# Binding the Strand Edge of a Peptidase Inhibitor Family I36 Protein

A tyrosine marks one end of the binding site on the target, a peptidase inhibitor family I36 protein. The starting 64-residue minibinder rests a loop against this ring, pairs its fifth strand with a nearby target strand, and lays its first strand along target loops. Every structure, gain, loss and neutral result described here is a computational estimate, not a measurement.

Target sequence: MGFRKSAALVMASLALATGALAEPSWSAPAGGSDNAQATVEGVDGVPARGDGGDCAYGRLCLYTQPNFKGTRFDLYVCGDYRLAQWNGYGSAWNNQTVGTAAAFKNSTFTVIGTIPGREVNGTIHGYSNYNFSPVWYAYNC

Starting binder: QKEPVEAFAFLNGKLVAEVEEIEAGQVVTDEVTVDDDPYKVIFDASDDPNGPLLNVLVSITKLD

Folding the sequences together gives this model.
């Protein structure tokens, strides 16, 4: 368990010119790299299938990229889950049981976003694009 | 001013609806048939006060 197990960024304190700027991209950012090291405490991430169909019934699924792509984290046991290094846009699918909403909370546990629960008529909800940068916790109850 | 975004809706692993450029404040509704069952898909875009893009809620309802 090491919150410092992020990919080892070699500090190029020799910003001289070793070409640390070797590949600036002027095209629009592809997105998705802002959450490349995102974690959910107590939950292993898995590669998302990328087709939106991999969120099992009963789960709140968080994705590191928009449109249900990237790495998927499945939240099942009721609780507040600490999100770390979520620095940009991702997505979420609330495939939980009827009436079970999801809430996104900031660092002081204030709810700053929600996903409605599954409705009795079968309606399901998610975010195809959502900014997780202010989100410290996801609450799946 | 937020840039428009592309949003997808999937059901059972299949792309069932897509909005190429949804803008803040837009609600886009589509109806689709998946495995002989009709569905209504709603995309609801809102401003994200904390970033350059939008938050897009997707709702999928099976129609009777």
């Amino acid at each position: 368990m090491g919150f410092r197990k992020s990919a080892a960024l070699v500090m190029a304190s020799l910003a001289l010119a070793t070409g640390a700027l070797a590949e600036p991209s002027w095209s629009a950012p592809a997105g998705g790299s802002d959450n490349a090291q995102a974690t959910v405490e107590g939950v292993d991430g898995v590669p998302a299938r990328g087709d939106g169909g991999d969120c099992a019934y009963g789960r709140l699924c968080l994705y590191t990229q928009p449109n249900f792509k990237g790495t998927r984290f499945d939240l099942y046991v009721c609780g507040d889950y600490r999100l770390a290094q979520w620095n940009g846009y991702g997505s979420a699918w609330n495939n939980q049981t009827v009436g079970t909403a999801a809430a996104f909370k900031n660092s002081t546990f204030t709810v700053i976003g929600t996903i409605p629960g599954r409705e009795v008529n079968g309606t399901i909800h998610g975010y195809s694009n959502y900014n997780f940068s202010p989100v410290w916790y996801a609450y799946n109850c | 001013q937020k840039e428009p975004v592309e949003a997808f809706a999937f059901l059972n692993g299949k792309l069932v609806a897509e909005v190429e450029e949804i803008e803040a404040g837009q609600v886009v509704t589509d109806e689709v048939t998946v495995d002989d069952d009709p569905y209504k898909v709603i995309f609801d875009a809102s401003d994200d006060p904390n970033g350059p893009l939008l938050n897009v809620l997707v709702s999928i309802t099976k129609l009777d």

Each step mutates the incumbent, the best design so far. Mutated residues belong to the binder, and the residues they contact belong to the target.

## The loop beside target Tyr89

Step 1 is Leu53→Gln. The leucine lies against Tyr89 and hydrogen-bonds to it through the backbone. The mutation is predicted to enhance affinity, and the variant becomes the incumbent. Glutamine keeps these contacts and adds a hydrogen bond to Asn129, so an amide probably suits this partly polar spot better than a hydrocarbon does.

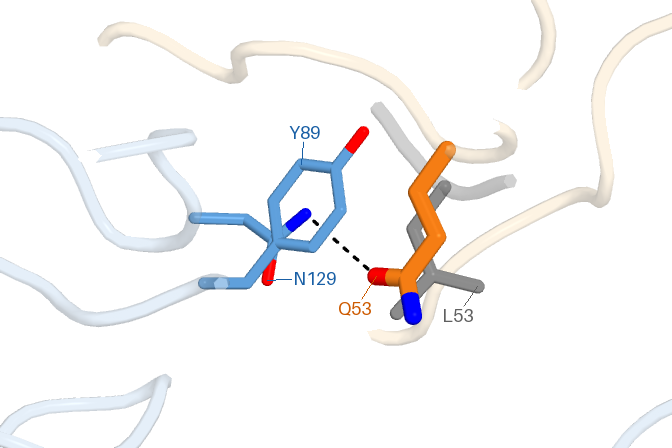
Leu53→Gln beside target Tyr89 and Asn129, with the old side chain gray, the new one orange and target residues blue. Throughout, dashed lines are the polar contacts of just the one model drawn; the discussion ignores those that don't recur across predictions.

Step 2 pairs Glu21→Ser with Asn55→Met. Glu21 touches Gly2, while Asn55 rests on Tyr127 and Tyr130 and hydrogen-bonds to the Asn131 backbone. Should the binder carry both, its predicted affinity holds steady, so the incumbent stays. The pose shifts and Ser21 makes no lasting contact. Met55 loses the hydrogen bond but packs against all three residues, which may compensate.

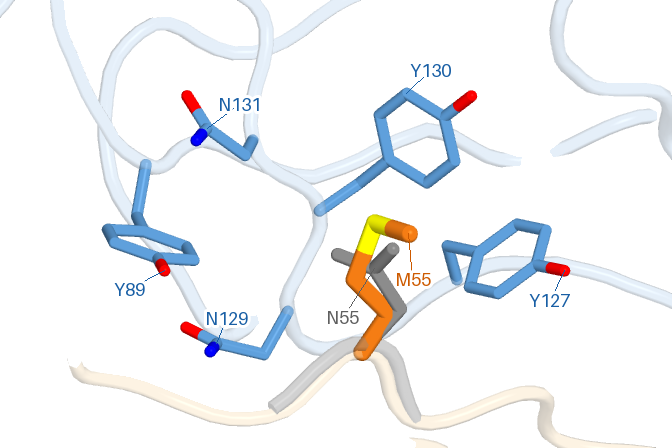
Asn55→Met among target Tyr127, Tyr130 and Asn131.

Step 3 combines Asp48→Glu and Asn55→Asp. Asp48 packs and hydrogen-bonds with Tyr89 and Asn131, and Asn55 sits as before. The model expects binding to fall, and the pair is dropped. In a shifted pose, Asp55 preserves the asparagine's contacts, but Glu48 finds no stable partner. The longer acid may fit poorly, although the new charge at 55 could also contribute.

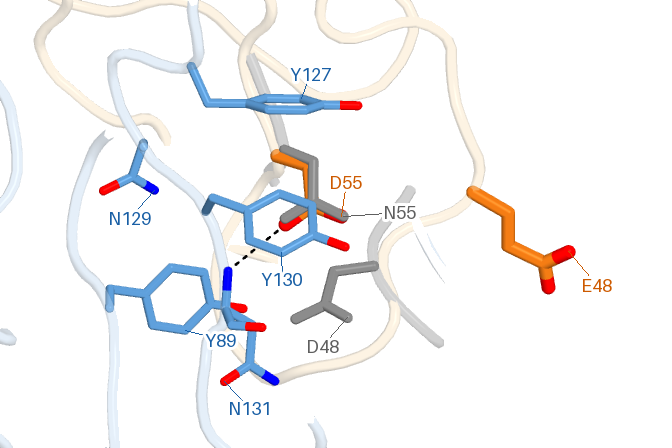
Asp48→Glu and Asn55→Asp near target Tyr89, Tyr127, Tyr130 and Asn131.

## The first strand and its neighbors

Step 4 introduces Val5→Ile and Glu6→Gln. Val5 only grazes Asn129, while Glu6 touches Lys5 and makes a backbone hydrogen bond to Asn67. With both mutations, the modelled complex is about as stable as before, and neither is kept. Ile5 settles against Asn129 while Gln6 largely loses touch with Asn67, changes that may cancel.

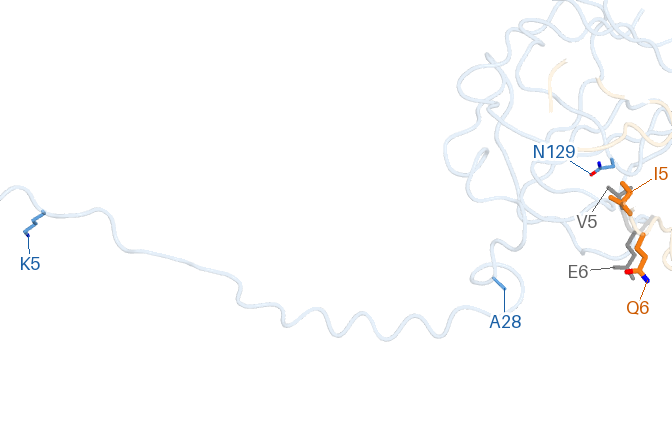
Val5→Ile and Glu6→Gln with target Lys5, Ala28 and Asn129.

Step 5 brings Phe8→Glu, Phe10→Tyr and Val58→Ile. Phe8 packs on Asn67 and bonds to it through the backbone, Phe10 covers Asp51, Gly52 and Phe68, and Val58 pairs with the Gly126 backbone. The set seems to help predicted binding and forms the new incumbent. Those contacts survive a shift in pose. Glu8 adds a salt bridge to Lys69, Tyr10 hydrogen-bonds to the same lysine, and Ile58 packs against Phe68 and Ser128. Binder Glu6 gains a hydrogen bond to Asn67, while binder Asp48 loses its hydrogen bonds. Polar partners for the lysine and fuller packing are plausible causes, but no mutation can take sole credit.

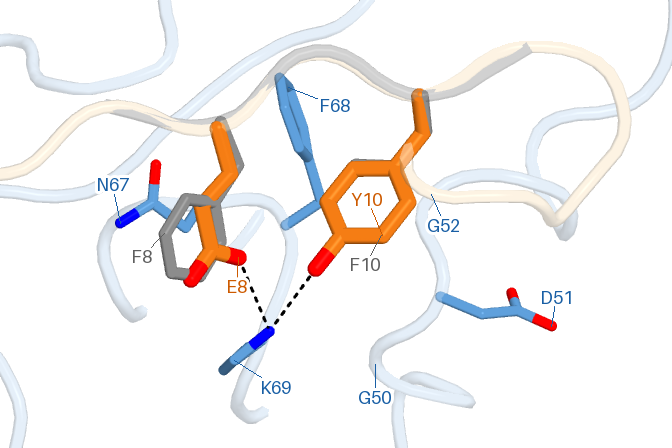
Phe8→Glu and Phe10→Tyr beside target Asp51, Gly52, Asn67, Phe68 and Lys69.

Step 6 tests Ala7→Gly and Glu8→Thr. Ala7 skims Asn67 and Ser128, and Glu8 engages Asn67 and Lys69. This variant should, by prediction, bind less tightly than the incumbent and is set aside. Thr8 adds a hydrogen bond to Asn67 and binder Asp48 recovers its contacts, but the bonds to Lys69 disappear, as do those from binder Glu6 to Asn67. Glycine's flexibility may loosen the strand.

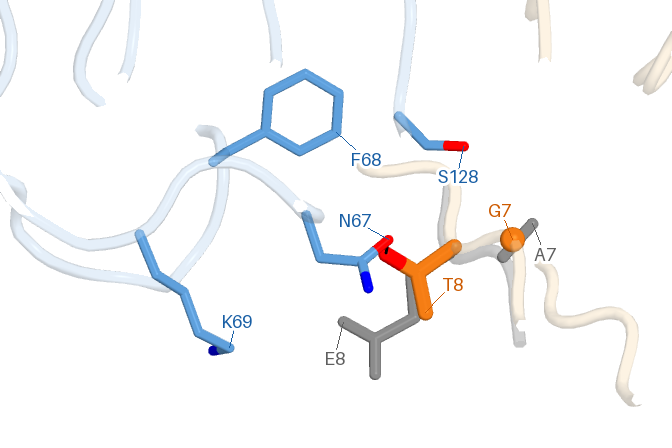
Ala7→Gly and Glu8→Thr near target Asn67, Phe68, Lys69 and Ser128.

Step 7 is Glu3→Lys, at a loop position with no persistent target contact. It is computed to be affinity-neutral and is not retained. The lysine also stays clear of the target, which probably explains why reversing the charge matters little.

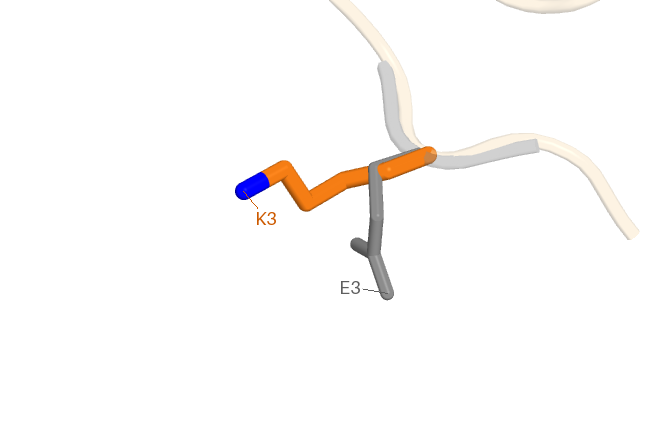
Glu3→Lys, with no target residue close enough to draw.

## The paired strand and its flanks

Step 8 combines Ala7→Asp, Leu57→Thr and Ile58→Pro. Ala7 is marginal to the interface, Leu57 lies on Tyr127, and Ile58 packs against Phe68 and Ser128 while pairing with Gly126. Should the binder carry these, its predicted affinity falls sharply, and they are discarded. Asp7 hydrogen-bonds to Ser128, but Thr57 scarcely reaches Tyr127, and binder Glu6 and Glu8 lose their backbone bonds to Asn67. Pro58 touches Tyr127 and Ser128 without pairing to Gly126. Proline has no backbone NH to donate, making broken strand pairing a likely contributor.

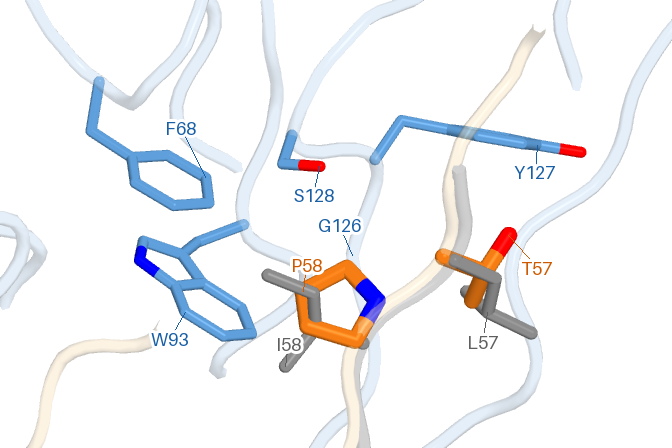
Leu57→Thr and Ile58→Pro near target Phe68, Gly126, Tyr127 and Ser128, with the old binder laid onto the new pose.

Step 9 makes Glu8→Tyr, Asn50→Gln and Leu54→Tyr. Glu8 contacts Asn67 and Lys69, Asn50 brushes Asn131, and the Leu54 backbone bonds to Asn129. The model expects binding to fall, leaving the incumbent in place. Gln50 gains a backbone bond to Asn131, and Tyr54 keeps the one to Asn129. Tyr8 still holds Asn67, but neither it nor binder Tyr10 bonds to Lys69. That loss may contribute, though the cause is not isolated.

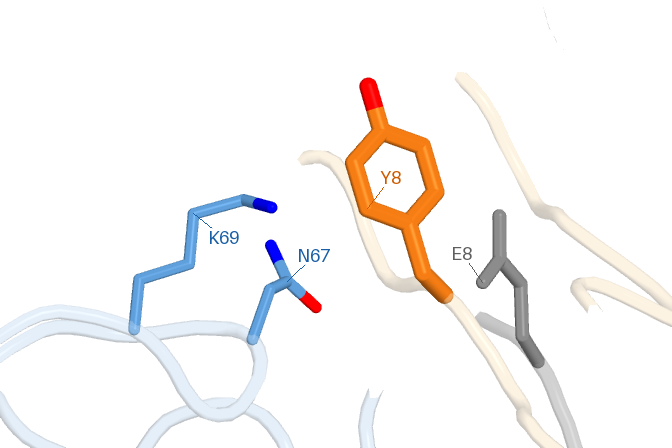
Glu8→Tyr beside target Asn67 and Lys69.

Step 10 pairs Gly51→Tyr with Ile60→Phe. Gly51 lightly touches Tyr89 and Asn131, and Ile60 pairs with the Ile124 backbone. With both, the modelled complex is much less stable, and the variant is dropped. Tyr51 reaches Pro134, while Phe60 keeps the pairing and adds packing on Trp93 and Ile124. Binder Glu6 loses a hydrogen bond, but the contacts hardly explain so large a decline. Replacing glycine may strain the binder's loop.

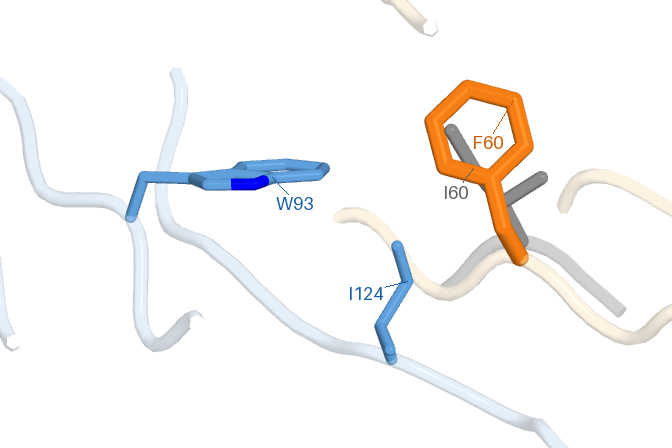
Ile60→Phe against target Trp93 and Ile124.

Step 11 introduces Glu8→Lys and Leu54→Phe. Glu8 holds Asn67 and bridges to Lys69, and Leu54 bonds to Asn129. The pair seems neutral for predicted binding and is not adopted. Lys8 retains Asn67, Phe54 adds a backbone bond to Tyr89, and binder Ile60 packs on Trp93. The Lys69 bonds from binder positions 8 and 10 vanish, so they appear dispensable or replaceable, and their loss alone is unlikely to explain steps 6 and 9.

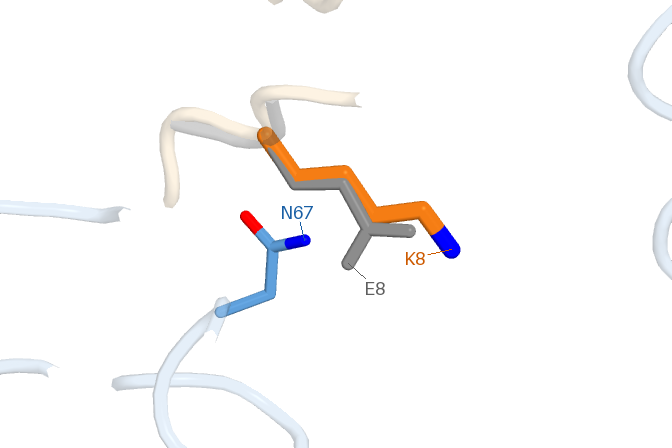
Glu8→Lys beside target Asn67, with the old binder laid onto the new pose.

## The periphery and the contact face

Step 12 makes Val19→Glu and Ile22→Thr, where neither original residue steadily touches the target. The variant should bind more tightly than the incumbent, according to the model, and replaces it. The new side chains also stay off the target. Binder Asp48 regains its bonds to Tyr89 and Asn131, while binder Glu6 loses one to Asn67. The effect is presumably indirect, since similar Asp48 contacts return in steps 6 and 8 without an overall gain.

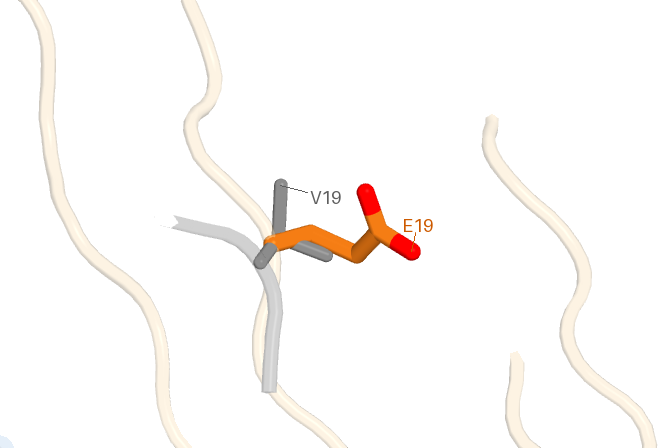
Val19→Glu, with no target residue close enough to draw.

Step 13 is Ser59→Arg, replacing a residue that hydrogen-bonds to His125. It is predicted to be affinity-neutral, so serine stays. Arginine exchanges the bond for packing on Thr123 and His125, apparently an even trade.

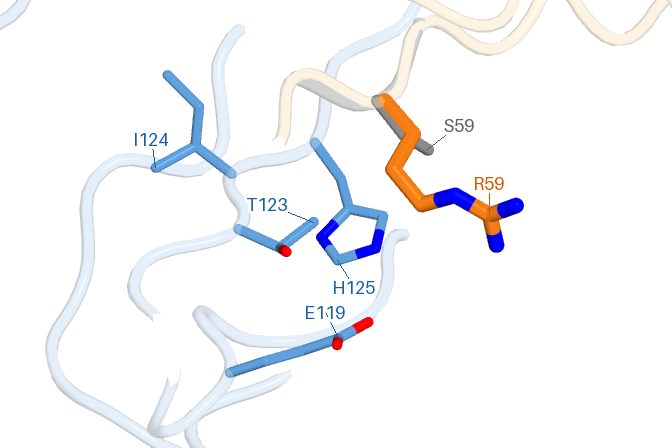
Ser59→Arg near target Glu119, Thr123, Ile124 and His125.

Step 14 combines Ala7→Leu, Glu8→Asn and Gly13→Lys. Ala7 skims Asn67 and Ser128, Glu8 engages Asn67 and Lys69, and Gly13 grazes Asp51 and Gly53. Should the binder carry all three, its predicted affinity drops steeply, and the incumbent stands. The pose shifts, Leu7 and Lys13 lack stable contacts, and Asn8 only brushes Asp51 and Gly53. Binder Glu6 also releases Asn67. Bulk at the formerly small positions may displace the first strand.

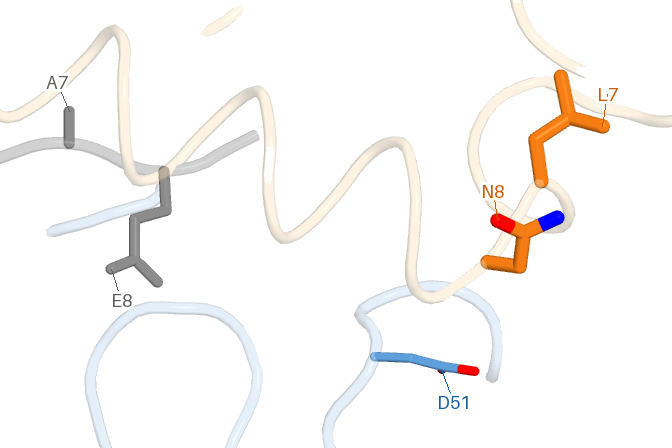
Ala7→Leu and Glu8→Asn near target Asp51, with the old binder laid onto the new pose.

Step 15 tests Glu6→Leu and Ile58→Leu. The Glu6 backbone bonds to Asn67, and Ile58 pairs with Gly126 while touching Phe68 and Ser128. The model expects binding to hold, and neither mutation is carried forward. The backbone bonds persist, and Leu58 packs on Phe68 and Trp93, suggesting that either aliphatic shape fits.

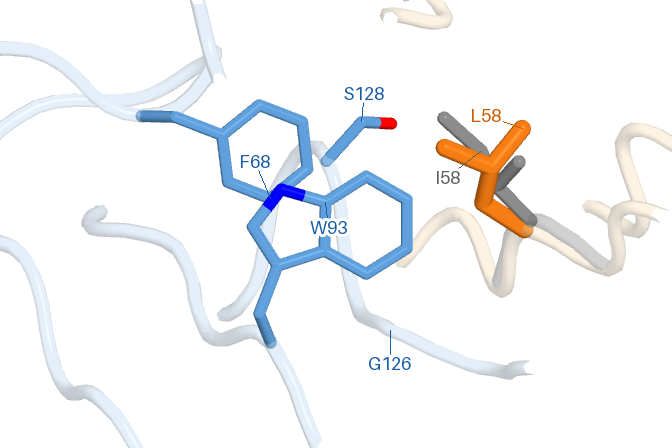
Ile58→Leu among target Phe68, Trp93, Gly126 and Ser128.

Step 16 pairs Asp48→Ser with Pro52→Arg. Asp48 engages Tyr89 and Asn131, and Pro52 rests on Tyr89. With both, the modelled complex is less stable, and they are rejected. Ser48 loses contact, Arg52 hardly meets Tyr89, and binder Asn50 and Gln53 lose backbone bonds to the target. Without the aspartate's bonds and the proline's rigidity, the loop probably sits less securely.

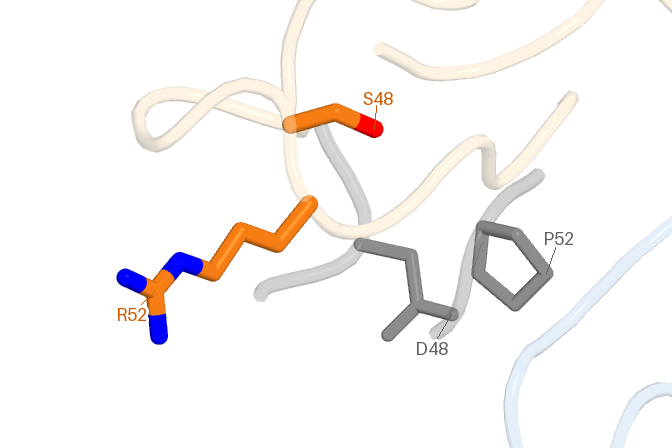
Asp48→Ser and Pro52→Arg, with the old binder laid onto the new pose and no target residue close enough to draw.

## The overall interface

The best design comes from step 12 and carries Phe8→Glu, Phe10→Tyr, Val19→Glu, Ile22→Thr, Leu53→Gln and Val58→Ile. It is predicted to bind far better than the starting design, with a confidently modelled interface.

Final binder: QKEPVEAEAYLNGKLVAEEEETEAGQVVTDEVTVDDDPYKVIFDASDDPNGPQLNVLISITKLD

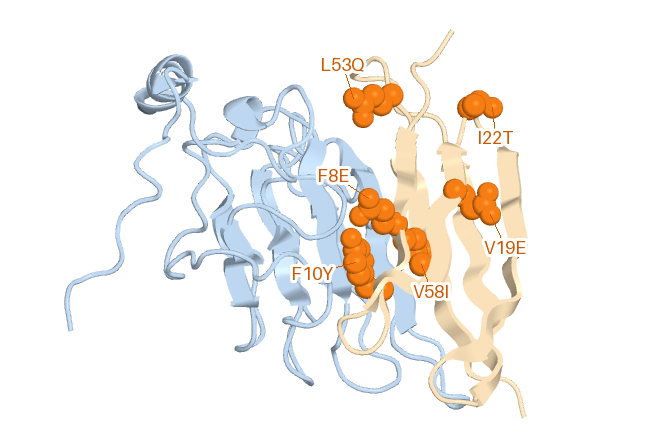
The final complex, with the target pale blue, the binder pale orange and side chains that differ from the start as orange spheres.

The predictions favor unbroken backbone pairing between binder positions 56, 58 and 60 and the target strand from Ile124 to Asn129. Position 58 suits isoleucine or leucine near target Phe68, while binder Leu57 covers target Tyr127 and binder Ile60 meets target Trp93.

Around target Tyr89, Asn129 and Asn131, they favor a loop with Asp48, Gly51, Pro52 and Gln53, the glutamine being the only gain traced to a single mutation. The binder's first strand should keep its backbone bonds to target Asn67. Glu8 and Tyr10 offer polar partners for target Lys69, although the salt bridge appears optional. Polar residues at binder positions 19 and 22 are favored together, away from the interface.

The changes to avoid, each seen only in combination, are proline at 58, aromatic residues at 51 and 60 together, replacement of Ala7 or Asp48, and loss of the small Gly13 or the rigid Pro52.